The target was a STAS/SEC14 domain-containing protein from Hymenobacter: MQLPLPTLYFENKAGRLLEDPAGFLRAHWSEQERDELTFRALFNHMVQALRRHGWYRILIDQRQMRAFSTAEQQWIVQEWLPRAVTEGGYRFGAIVVSEDVFTRLATAYVTTSVQGLPLVYRTFTEEAAAVAWLRQQ

The starting design was a 74-residue minibinder: MDELEGFFSAKYAPHYYRYFKEEYPDIDELLEEIYEDYLKRYGGSKPSRKLRRKARRRVRKLRRYFDLYEALGV

Backbone model:
Amino acid sequence: MQLPLPTLYFENKAGRLLEDPAGFLRAHWSEQERDELTFRALFNHMVQALRRHGWYRILIDQRQMRAFSTAEQQWIVQEWLPRAVTEGGYRFGAIVVSEDVFTRLATAYVTTSVQGLPLVYRTFTEEAAAVAWLRQQ
Amino acid sequence: MDELEGFFSAKYAPHYYRYFKEEYPDIDELLEEIYEDYLKRYGGSKPSRKLRRKARRRVRKLRRYFDLYEALGV
């Protein structure tokens, strides 16, 4: 039996958030240049979507994403991640990685900076593997 | 200052080292990928001699951090 397709929750220049019928959020980062407002809005809407559904898992598709700037990395680590956990219930992030090495390095800063949070990140080269892992969490 | 200059600082190097330990069989593969990507971003198809020297300096800086972390057992 085939599940229904994911539905759009939120979209701006930074990316799209989809609600997956399997019970997790999908964040698909855009290839477009972004500004601070659209960047932070996308992240803040992830928290709202998790709270709305009582969900705790996010698939993060970075295949088209422009690398996080150092300012963006700092905001994610210092401001967003603690709130995502405490307010959103965020527990498991599956990242579909970019082919761009600097994008992967910027993301590595974020995923290795979750010390002390009950949050687990895993990276994958294929979306199907990331989805399979999330479904087991 | 280019957009990637901060990436080569001591603040970020330990996180790259952890990524290397998980994702690459050896350090030279990661460092080569960083070198080539850097050149492509700023030099296109014909990177200048000056740009190649800059890229090598930055990659060597990361290599020194990684060698230190390996020696310390981090």

The site centred on a target helix carrying V101, F102, L105, A106 and Y109. This largely hydrophobic surface was bordered by the target's polar T70, Q73 and Q74 and its charged D100 and R104. Binder helices 1 and 3 gathered around target F102, while helix 2 lay along target L105 through T112. Structures and binding outcomes alike were computed, and nothing was measured.

The first mutant, H to F at position 15, was predicted to bind the target better and became the parent. On binder helix 2, histidine had packed against target Y109 and T112 and hydrogen bonded to T112. Phenylalanine kept only the Y109 contact. Binder K11 also lost its hydrogen bond to target Q74, and binder Y19 its packing against target R104. A nonpolar ring beside Y109 may have outweighed these losses, being cheaper to remove from water.

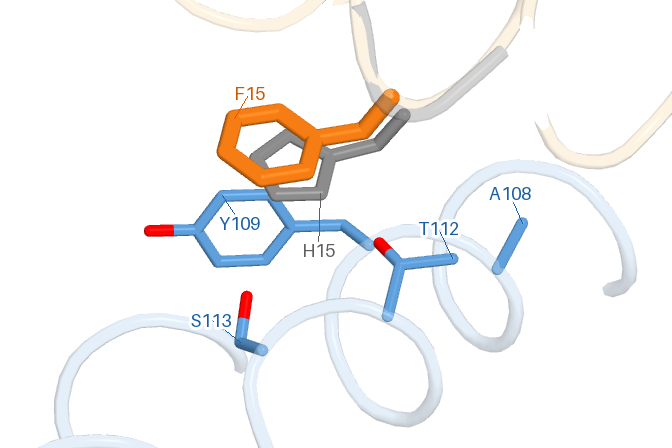
H to F at position 15, with the old side chain gray, the new one orange, and target A108, Y109, T112 and S113 blue. In every panel, a dashed line is a polar contact in that particular model; a bond that most other predictions lack is treated as absent in the text.

Modelling of Y to T at position 38 indicated greatly impaired binding. Tyrosine had reached from helix 3 to target F102, and the mutant could not be placed reliably on the target. Threonine was probably too short to cover that ring.

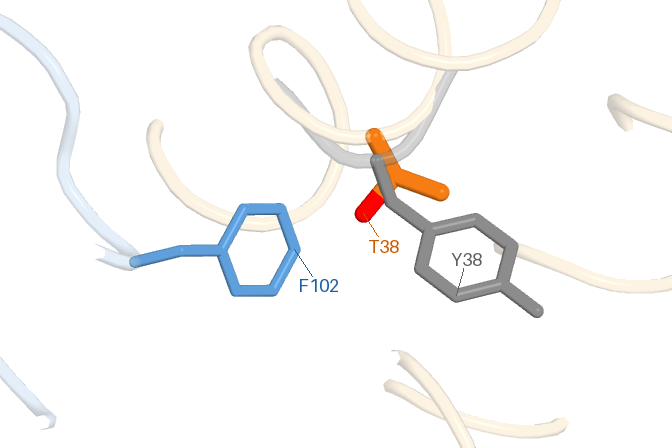
Y to T at position 38, beside target F102.

With Y to Q at position 16, the binder was expected to hold the target far less firmly. The tyrosine on helix 2 had rested against target L105, whereas glutamine gave no dependable binding arrangement. A polar amide was presumably a poor partner for leucine.

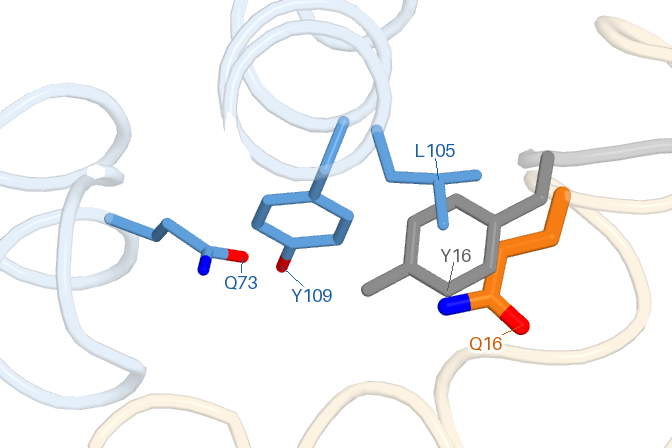
Y to Q at position 16, with target Q73, L105 and Y109.

The mutant with L to M at position 4 was predicted to bind much worse. Both side chains packed from helix 1 against target F102, so the contacts did not explain the drop. The branched, less flexible leucine may simply have fitted better.

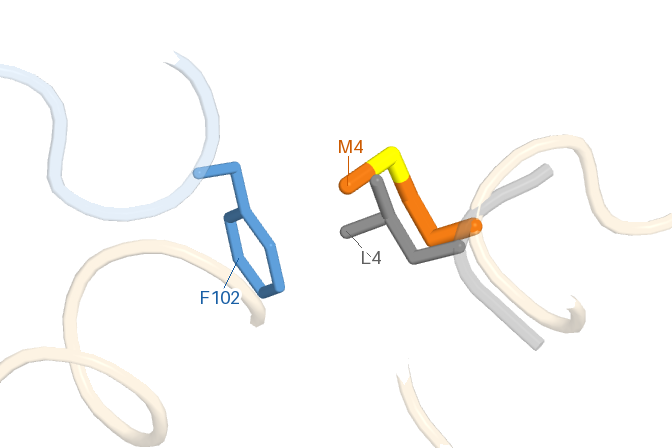
L to M at position 4, near target F102.

For D to Y at position 37, the model reported severely impaired binding. Although close to the like charge of target D100, this helix 3 aspartate had hydrogen bonded to the backbone of target V101 and packed against V101 and F102. Tyrosine left the complex uncertain, perhaps because its bulk could not fit where a short side chain had met the backbone.

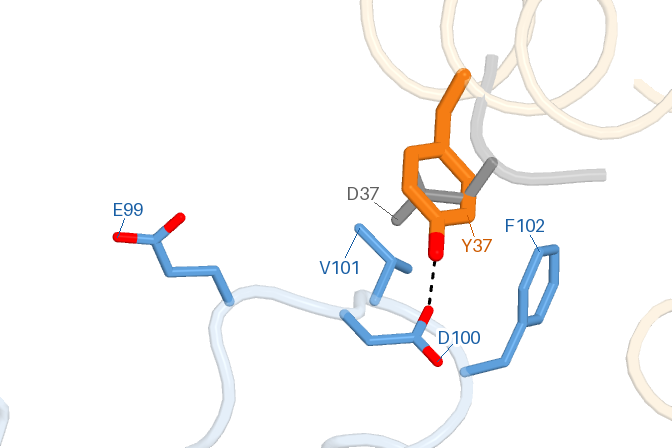
D to Y at position 37, with target E99, D100, V101 and F102.

With F to Q at position 15, the computed hold on the target was much weaker. Glutamine still lay against target Y109 and added a hydrogen bond to target S113. That bond apparently did not compensate for removing the aromatic face.

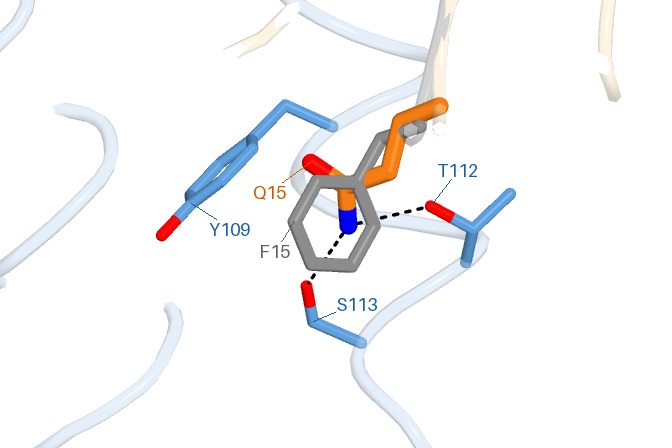
F to Q at position 15, with target Y109, T112 and S113.

The mutant carrying F to K at position 15 was predicted to bind worse than the parent. Lysine also preserved contact with target Y109, but its flexible, charged chain probably matched that ring less well than phenylalanine had.

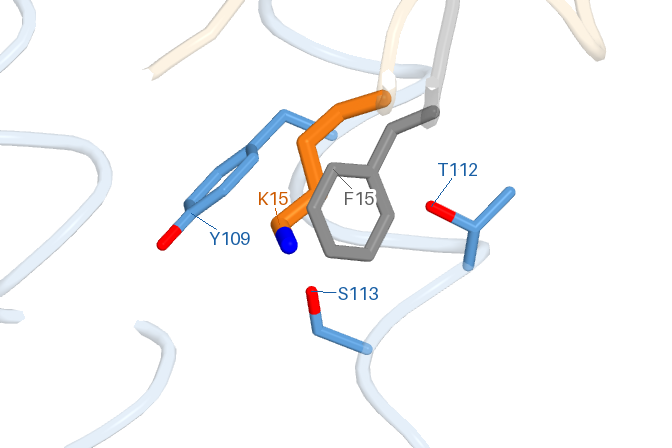
F to K at position 15, near target Y109, T112 and S113.

Model output for Y to Q at position 12 pointed to impaired binding. From helix 2, tyrosine had packed against target T70 and Y109 and hydrogen bonded to target Q74. Glutamine only grazed target T70, Q73 and Y109, suggesting that it was too small to span this part of the site.

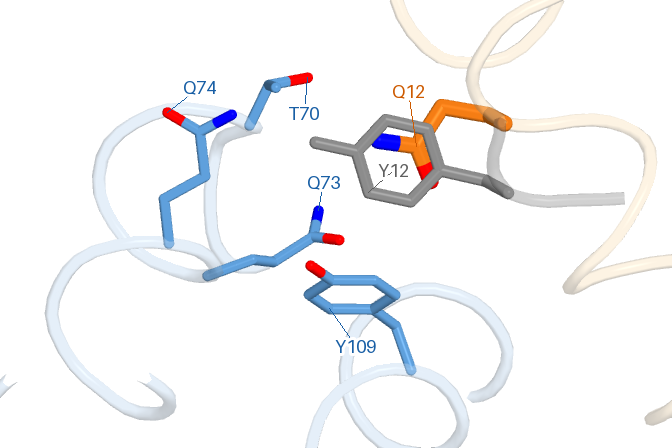
Y to Q at position 12, with target T70, Q73, Q74 and Y109.

With F to Y at position 7, the binder was predicted to hold the target more firmly, and this mutant became the parent, retaining F15. Phenylalanine on helix 1 had packed against target F102 and A106. Tyrosine kept those contacts, extended them to target T70 and L105, and hydrogen bonded to target Q73 and the backbone of target F68 and F102. The added hydroxyl seemed to find polar partners at the edge of the hydrophobic patch without costing any ring packing.

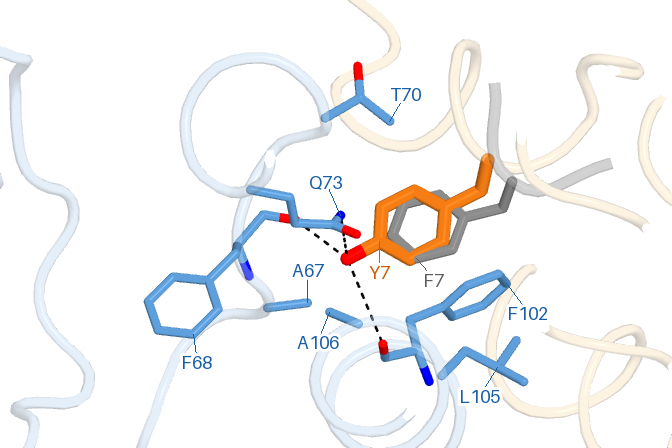
F to Y at position 7, among target A67, F68, T70, Q73, F102, L105 and A106.

The mutant with Y to V at position 16 was computed to bind far worse than this new parent. Valine still met target L105, but binder Y7 lost its packing against target A106, and binder Y12 its hydrogen bond to target Q74. Binder F15 also lost a contact with target T112 that it made in the parent. The large ring at position 16 may therefore have helped seat its neighbours.

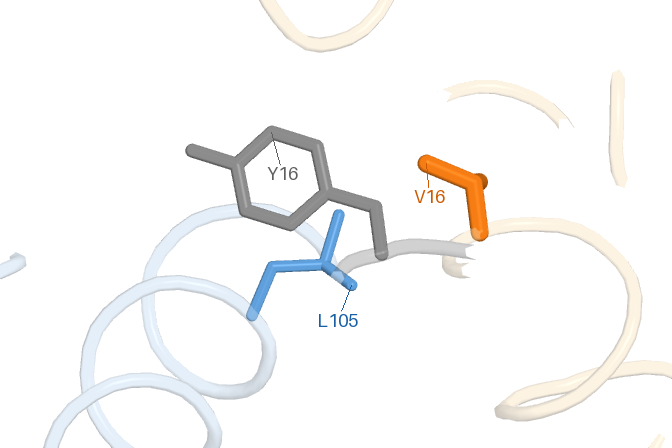
Y to V at position 16, beside target L105.

Modelling of L to F at position 30 showed essentially unaltered binding, and the substitution was not kept. Leucine on helix 3 had only brushed target V101. Phenylalanine reached target L105, but binder I34 lost its own contact with that residue, so the gain and loss may have cancelled.

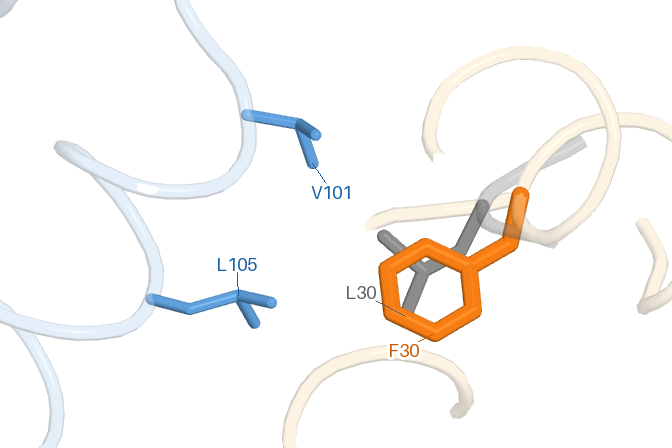
L to F at position 30, with target V101 and L105.

With R to E at position 60, the binder was expected to hold the target about as firmly, and the parent stayed unchanged. Neither residue at this helix 4 position made sustained contact with the target, which probably explained why reversing the charge mattered so little.

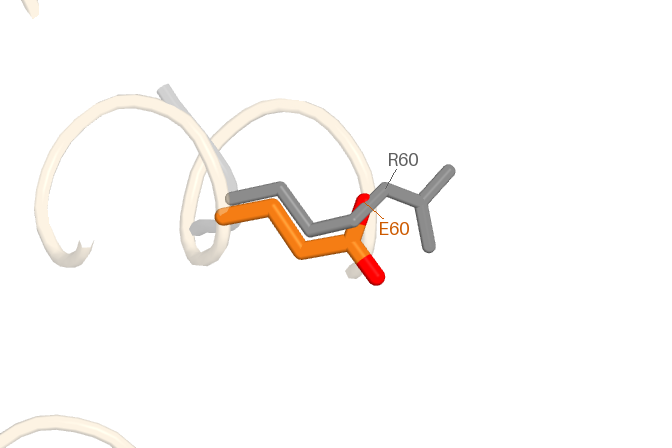
R to E at position 60, with no target residue near enough to draw.

The mutant with D to E at position 67 was predicted to bind about equally and was not carried forward. The substitution lengthened an acidic side chain on helix 4, which had no consistent target partner before or after.

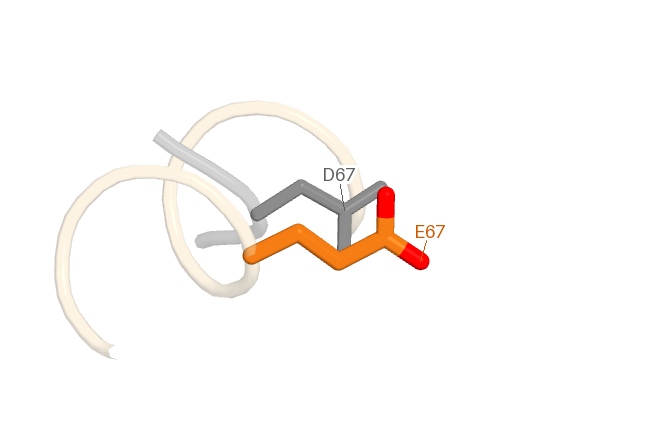
D to E at position 67, with no target residue close enough to appear.

For Y to A at position 16, the model indicated sharply impaired binding. Alanine remained against target L105, but the surrounding interface shifted. Binder F15 gained packing against target L105 and A108, and binder Y19 traded its hydrogen bond to target R104 for packing. Meanwhile, binder Y7 lost target T70 and binder F8 lost target F102. As with valine, touching L105 seemed insufficient without the bulk of the ring.

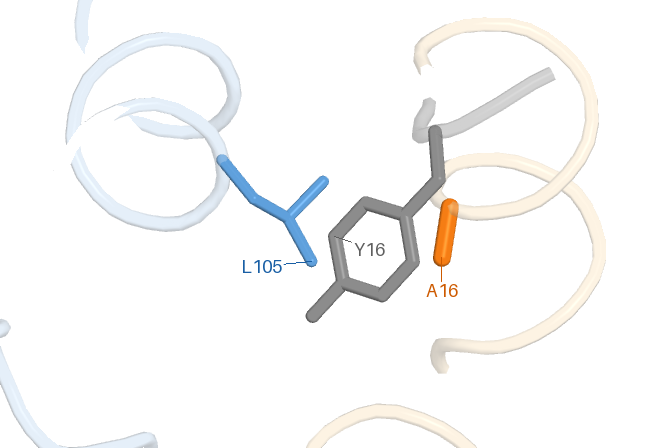
Y to A at position 16, beside target L105.

With D to N at position 37, the predicted hold was about as firm, and the parent kept aspartate. Asparagine preserved the hydrogen bond to the target V101 backbone and the packing against target V101 and F102, while removing the like charge near target D100. Taken with the tyrosine result, this suggested that size and hydrogen bonding mattered more here than charge.

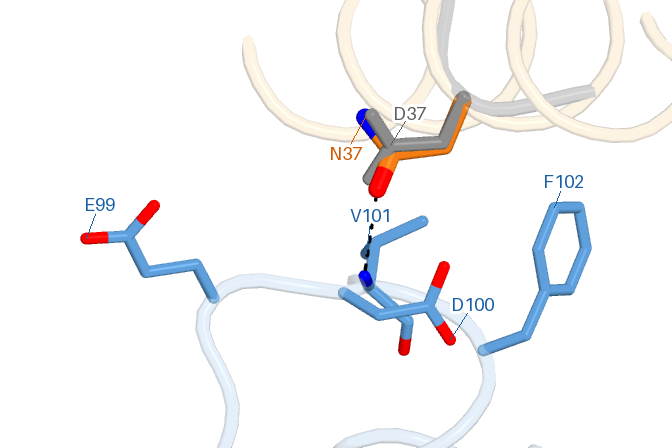
D to N at position 37, with target E99, D100, V101 and F102.

The mutant carrying I to E at position 34 was predicted to bind far worse. Isoleucine on helix 3 had nestled against target V101, F102 and L105, and glutamate yielded no trustworthy complex. Burying a carboxylate among those nonpolar side chains was likely too costly.

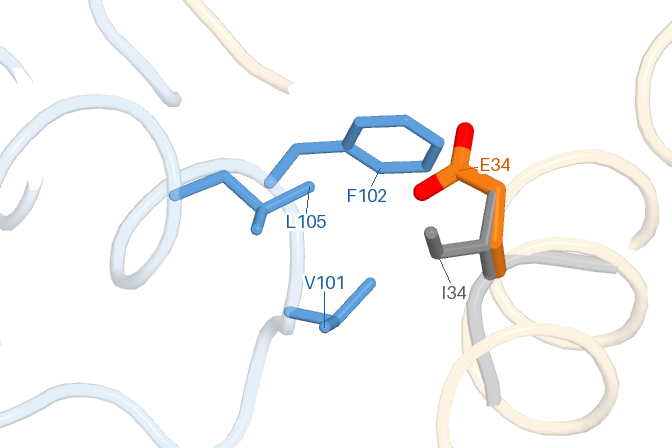
I to E at position 34, with the mutant laid onto the parent's pose beside target V101, F102 and L105.

Model output for Y to R at position 12 suggested little change in binding, and tyrosine was retained. Arginine kept the packing against target T70 and Y109 and hydrogen bonded to target Q73 in place of Q74. Unlike glutamine, it apparently had the reach to do both of tyrosine's jobs.

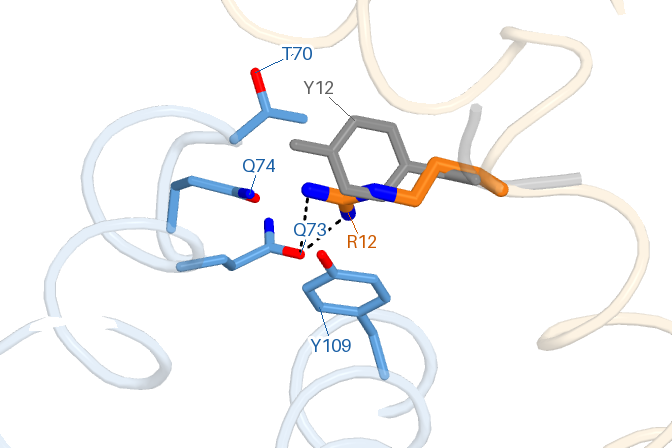
Y to R at position 12, with target T70, Q73, Q74 and Y109.

The best design combined H to F at position 15 with F to Y at position 7. It had a confidently modelled interface and was predicted to bind far better than the starting design.

Its sequence was: MDELEGYFSAKYAPFYYRYFKEEYPDIDELLEEIYEDYLKRYGGSKPSRKLRRKARRRVRKLRRYFDLYEALGV

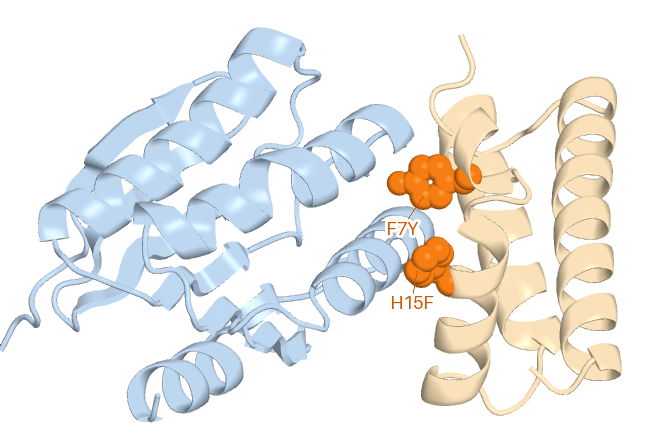
The final complex, with the target pale blue, the binder pale orange, and the substituted binder residues Y7 and F15 as orange spheres.

Overall, the predictions favoured hydrophobic cover over target V101, F102, L105 and Y109, with hydrogen bonds around its edge. On binder helix 1, they preferred leucine to methionine at position 4, and tyrosine at position 7, where a ring could pack while its hydroxyl met polar groups. On helix 2, they favoured a long side chain able to pack and hydrogen bond at position 12, either tyrosine or arginine, along with phenylalanine at 15 and the full tyrosine ring at 16. On helix 3, they favoured hydrophobic isoleucine at 34, compact aspartate or asparagine at 37, and tyrosine at 38. Binder F8 against target F102, and binder Y19, Y24 and E33 around target R104, also belonged to the final interface but were never varied.

The predictions argued against shrinking the rings at binder positions 16 and 38, placing glutamine at 12 or a polar or charged residue at 15, introducing an acid at 34, and adding a bulky ring at 37. The substitutions tried at position 30 and on helix 4 offered no predicted gain.